# Side-chain swaps in a nanobody designed against oligoribonuclease

A tryptophan on a helix of the target, oligoribonuclease, was the landmark of the site addressed by this 126-residue nanobody. All structures and binding effects described here were predicted by computation, and none was measured.

Target: MTQNANNLVWVDMEMTGLDPDTDKVLEIATIITDAQLNILAEGPVLAIHQPDDVLDNMNEWCVKVHGETGLTQRCRDSQISEQQAAQATLEFLKQWVPEGKAPLCGNSIGQDRRFMVGHMPELEAYFHYRNVDVSTVKELVKRWKPEVLDGFKKKGVHLALDDIRESIAEMAYYREHVFSI

Starting binder: QVQLVESGGGLVQPGGSLRLSCAASGFFGESTILFIMGWFRQAPGQGLEAVAAIFDGKDYTYYADSVKGRFTISRDNSKNTLYLQMNSLRAEDTAVYYCAADIYDPETGSGSIYYWGQGTLVTVSS

Residues are numbered sequentially along each chain, without an antibody numbering scheme. Initially, target Trp61 was surrounded by binder Ile36, Phe40, Ala53, Phe55, Tyr62 and Tyr114, drawn from the framework and the binding loops (CDR1 to CDR3). Each mutant was compared with the template, the best design up to that point.

## Tyrosine 114 to glutamate

Swapping tyrosine 114 to glutamate in CDR3 was predicted to be an affinity-reducing change. The tyrosine had rested against target Asn59 and Trp61 and hydrogen-bonded to the Glu60 backbone. The mutant could not be placed reliably, but losing the ring and bringing an acid near Glu60 were plausible costs.

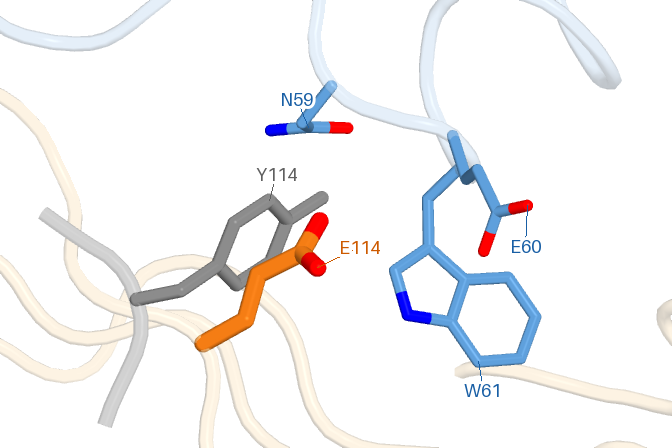
Tyrosine 114 (gray) to glutamate (orange), with target Asn59, Glu60 and Trp61 in blue. The close-ups each come from a single predicted structure, whose polar contacts are dashed; some don't hold up in repeat predictions, and the text doesn't count them.

## Phenylalanine 55 to tyrosine

With phenylalanine 55 changed to tyrosine in CDR2, computed affinity decreased sharply. The phenylalanine had lain against target Trp61 and Val65, and no dependable pose emerged for the mutant. This nonpolar patch may have been unable to accommodate a hydroxyl.

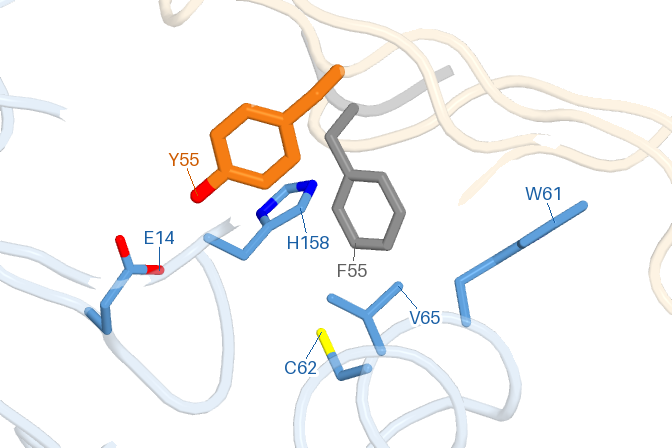
Phenylalanine 55 to tyrosine, near target Trp61, Val65 and His158.

## Isoleucine 36 to threonine

The verdict on isoleucine 36 to threonine, in CDR1, was that predicted binding worsened. Isoleucine had touched target Trp61. The mutant's placement was uncertain, but the smaller, polar threonine would presumably cover the indole less well.

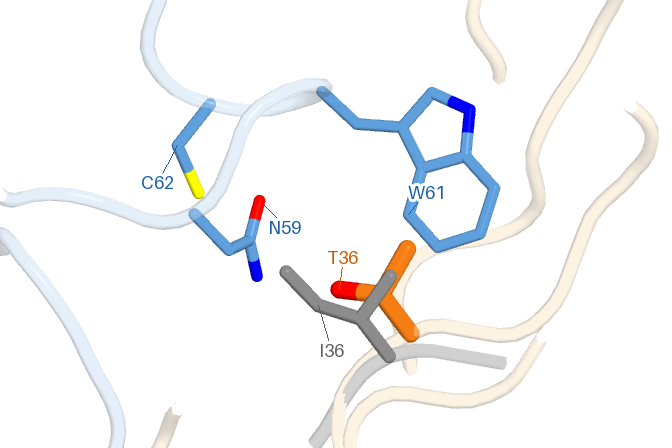
Isoleucine 36 to threonine, beside target Asn59, Trp61 and Cys62.

## Alanine 100 to leucine

The modelled effect of alanine 100 to leucine, in CDR3, was to weaken binding greatly. Alanine had only grazed target Trp61, and the mutant gave no trustworthy complex. Such light contact need not mean spare room, and leucine may have crowded the tryptophan.

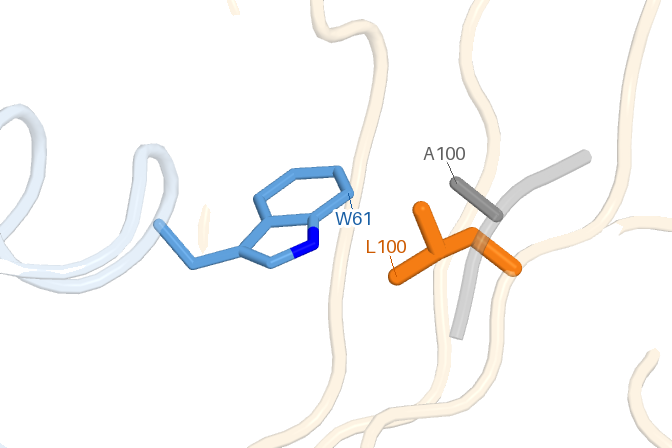
Alanine 100 to leucine, with target Trp61.

## Phenylalanine 35 to isoleucine

Phenylalanine 35 to isoleucine, in CDR1, was computed to be an affinity-reducing swap. The ring had contacted target Gly17, Leu18 and Cys62. A shorter, branched side chain might not span that surface, although the mutant's geometry remained unresolved.

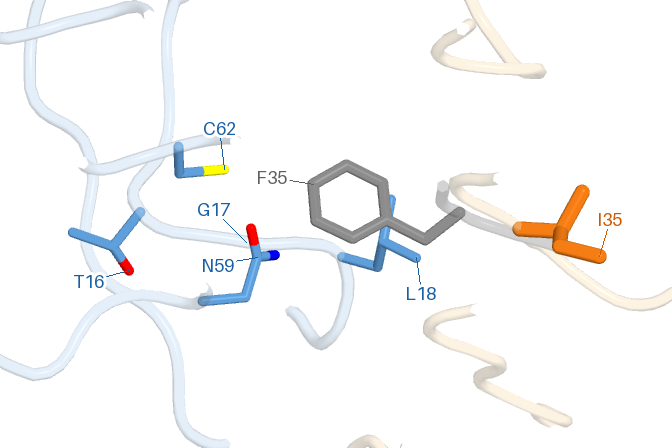
Phenylalanine 35 to isoleucine, near target Gly17, Leu18 and Cys62.

## Serine 112 to alanine

On swapping serine 112 to alanine in CDR3, predicted affinity increased, and the mutant became the template. Neither side chain made a persistent target contact, so any effect was probably indirect. Elsewhere, binder Leu34 met target Gln111 and binder Ile36 reached target Leu18, while binder Phe35 left Gly17, Leu18 and Cys62. Binder Arg75 also approached the like-charged target Lys142. These mixed shifts did not clearly explain the gain.

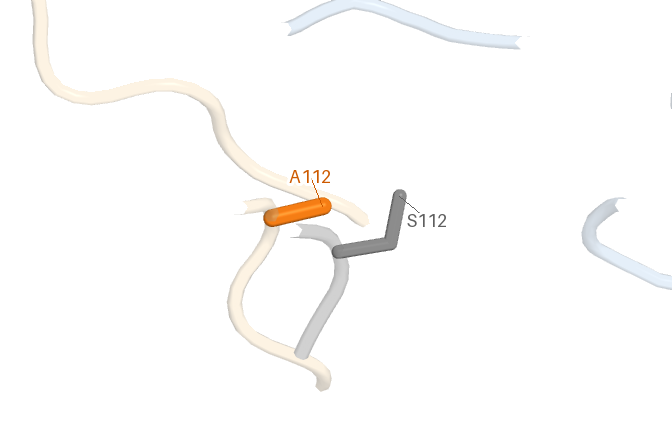
Serine 112 to alanine, with no target residue near enough to be drawn.

## Tyrosine 60 to arginine

For tyrosine 60 to arginine, in CDR2, modelled binding worsened. Tyrosine had hydrogen-bonded to target Glu14 and leaned on His158. Arginine kept the His158 contact and formed salt bridges with target Asp12, Glu14 and Asp163, and binder Phe55 also reached His158. However, binder Leu34, Ile36 and Ala50 parted from target Gln111, Leu18 and Glu60, respectively. The lost packing may have outweighed the charge pairing, and the template was unchanged.

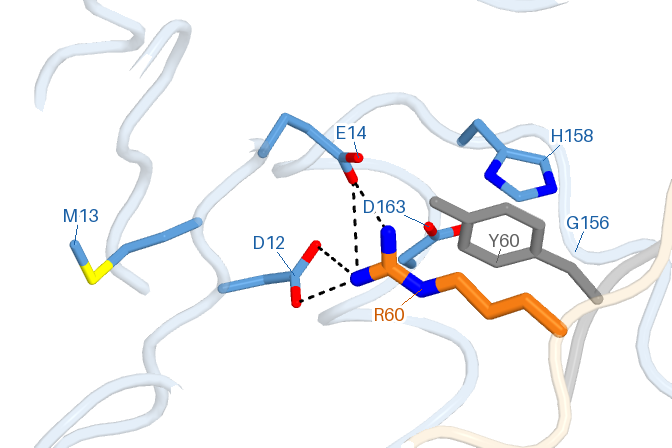
Tyrosine 60 to arginine, among target Asp12, Glu14, His158 and Asp163.

## Leucine 34 to isoleucine

Changing leucine 34 to isoleucine in CDR1 was predicted to weaken binding. Leucine had touched target Gln111, whereas isoleucine found no lasting partner. Binder Ile36 and Ala50 also lost target Leu18 and Glu60, respectively, although binder Phe55 gained target His158 and binder Arg75 moved away from target Lys142. Branching nearer the backbone may have shifted the loop.

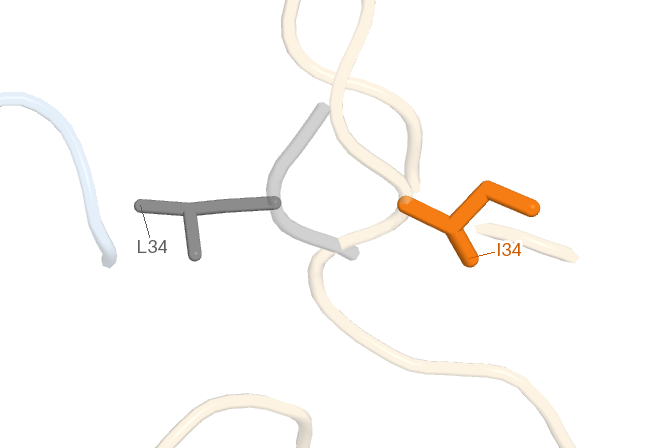
Leucine 34 to isoleucine, with the old binder overlaid on the new pose and no target residue within drawing range.

## Glycine 57 to alanine

Glycine 57 to alanine, in CDR2, was an affinity-reducing swap in the models. The backbone hydrogen bond to target Ser108 survived. Binder Phe35 regained its original contacts, but binder Leu34, Ile36 and Ala50 separated from target Gln111, Leu18 and Glu60. Alanine restricts the backbone more than glycine does and may have altered how the binder sat.

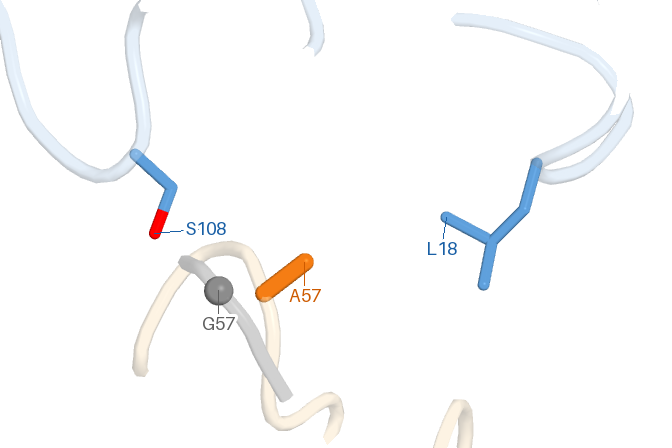
Glycine 57 to alanine, with target Leu18 and Ser108.

## Tyrosine 114 to serine

With tyrosine 114 swapped to serine, expected affinity fell steeply. In this template the CDR3 tyrosine had lain against target Asn59. The mutant had no reliable pose, but serine was probably too short to replace the ring's packing, despite retaining a hydroxyl.

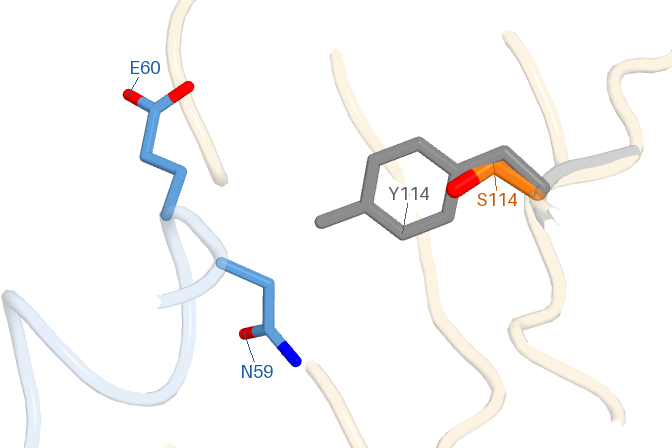
Tyrosine 114 to serine, overlaid on the earlier design's pose beside target Asn59 and Glu60.

## Tyrosine 104 to tryptophan

The computed verdict on tyrosine 104 to tryptophan, in CDR3, was much poorer binding. Tyrosine had fitted against target Leu18, Asp19, Pro20 and Arg114, hydrogen-bonding to the last. The mutant could not be positioned with confidence. The bulkier indole, which lacks the phenolic hydroxyl, may have matched this niche badly.

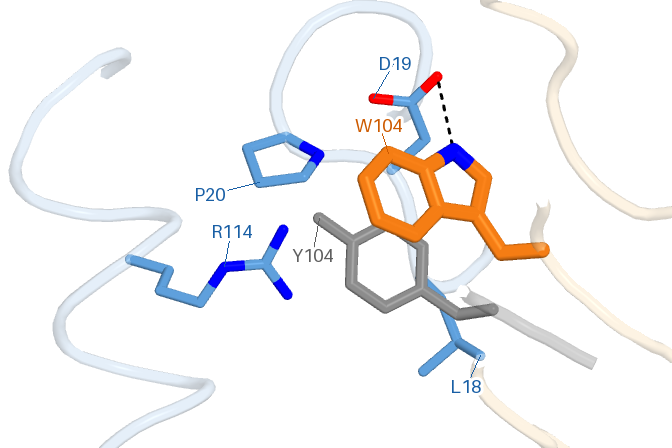
Tyrosine 104 to tryptophan, with target Leu18, Asp19, Pro20 and Arg114.

## Tyrosine 104 to lysine

The predicted effect of tyrosine 104 to lysine was to weaken binding severely. No convincing complex showed what became of the contacts with target Leu18, Asp19, Pro20 and Arg114. Lysine offers no flat ring and could repel Arg114. Together with the tryptophan mutant, this suggested a preference for tyrosine's particular shape and polarity.

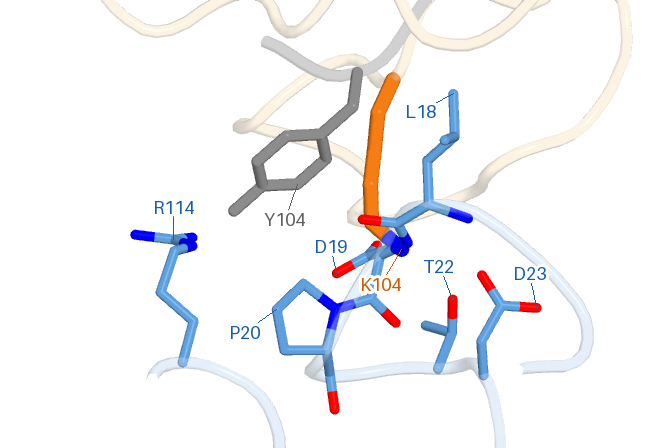
Tyrosine 104 to lysine, overlaid on the earlier design's pose near target Leu18, Asp19, Pro20 and Arg114.

## Aspartate 102 to tyrosine

Aspartate 102 to tyrosine, in CDR3, was predicted to be an affinity-enhancing swap, and it joined Ala112 in the template. Aspartate had hydrogen-bonded to target Asn59, whereas tyrosine packed against both Asn59 and Trp61. Binder Tyr114 recovered its hydrogen bond to the target Glu60 backbone, while binder Ala50 and Tyr104 lost packing with target Glu60 and Arg114, respectively. Fuller enclosure of Trp61 plausibly accounted for the gain.

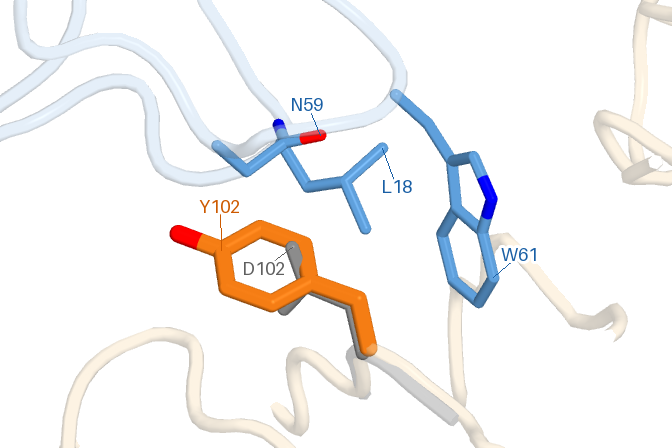
Aspartate 102 to tyrosine, with target Leu18, Asn59 and Trp61.

## Tyrosine 60 to arginine alongside Tyr102

When tyrosine 60 was swapped to arginine in the Tyr102 template, computed affinity increased, and the swap was carried forward. Tyrosine had rested on target His158. Arginine formed salt bridges with target Asp12, Glu14 and Asp163 and lay along Gly156, His158 and Asp163. Binder Phe55 and Lys58 gained contacts with target His158 and Asn107, respectively.

The same salt bridges had accompanied a poorer result earlier, but this time no contacts were lost elsewhere. The templates differed only at position 102, suggesting that Tyr102 steadied the interface enough for the charge pairing to pay off.

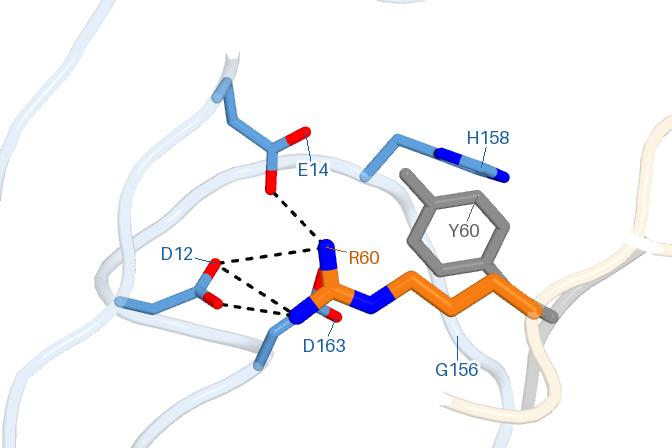
Tyrosine 60 to arginine, with target Asp12, Glu14, Gly156, His158 and Asp163.

## Tyrosine 114 to lysine

For tyrosine 114 to lysine, in CDR3, predicted binding worsened greatly. A salt bridge with target Glu60 replaced the packing against Asn59 and Trp61 and the hydrogen bond to the Glu60 backbone. Among other shifts, binder Tyr102 hydrogen-bonded to Glu60 and binder Phe35 returned to target Gly17 and Leu18, while binder Ile36 and Arg60 lost packing with target Leu18 and Asp163. Acidic, small polar and basic replacements had all fared worse, which pointed to the aromatic ring as the valuable feature.

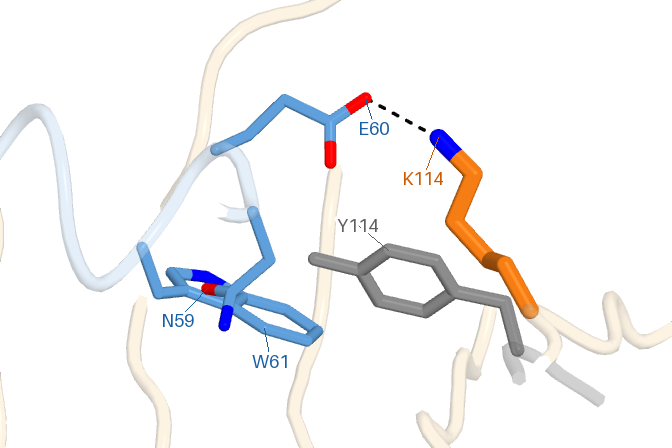
Tyrosine 114 to lysine, beside target Asn59, Glu60 and Trp61.

## The design with Arg60, Tyr102 and Ala112

The best design combined serine 112 to alanine, aspartate 102 to tyrosine and tyrosine 60 to arginine. It was predicted to bind far better than the starting binder, and its interface was modelled with confidence.

Final binder: QVQLVESGGGLVQPGGSLRLSCAASGFFGESTILFIMGWFRQAPGQGLEAVAAIFDGKDRTYYADSVKGRFTISRDNSKNTLYLQMNSLRAEDTAVYYCAAYIYDPETGSGAIYYWGQGTLVTVSS

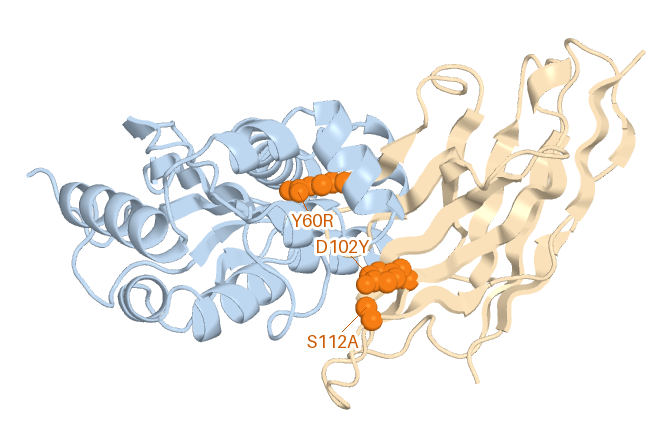
The whole final complex, with the target in pale blue, the binder in pale orange and the swapped side chains as orange spheres.

## What the predictions favored

The predictions favored a close-fitting, largely aromatic enclosure of target Trp61. Binder Phe40, Phe55, Tyr62, Tyr102 and Tyr114 supplied rings, Ile36 added an aliphatic surface, and Ala53 and Ala100 stayed small. Nearby, tyrosine at binder position 104 suited the target loop from Leu18 to Pro20.

CDR2 supplied complementary charge. Binder Lys58 paired with target Asp12 and Asp112, and binder Asp59 with target Lys138. Binder Arg60 engaged the target's Asp12, Glu14 and Asp163, but was favored only once Tyr102 was present. Backbone hydrogen bonds from binder Gly57 and Thr61 also tied this loop to the target.

The models disfavored a hydroxyl on binder Phe55, a polar residue at 36, added bulk at 57 or 100, isoleucine at 34 or 35, and every replacement tried for Tyr104 and Tyr114. New salt bridges were favored only when the surrounding packing was preserved.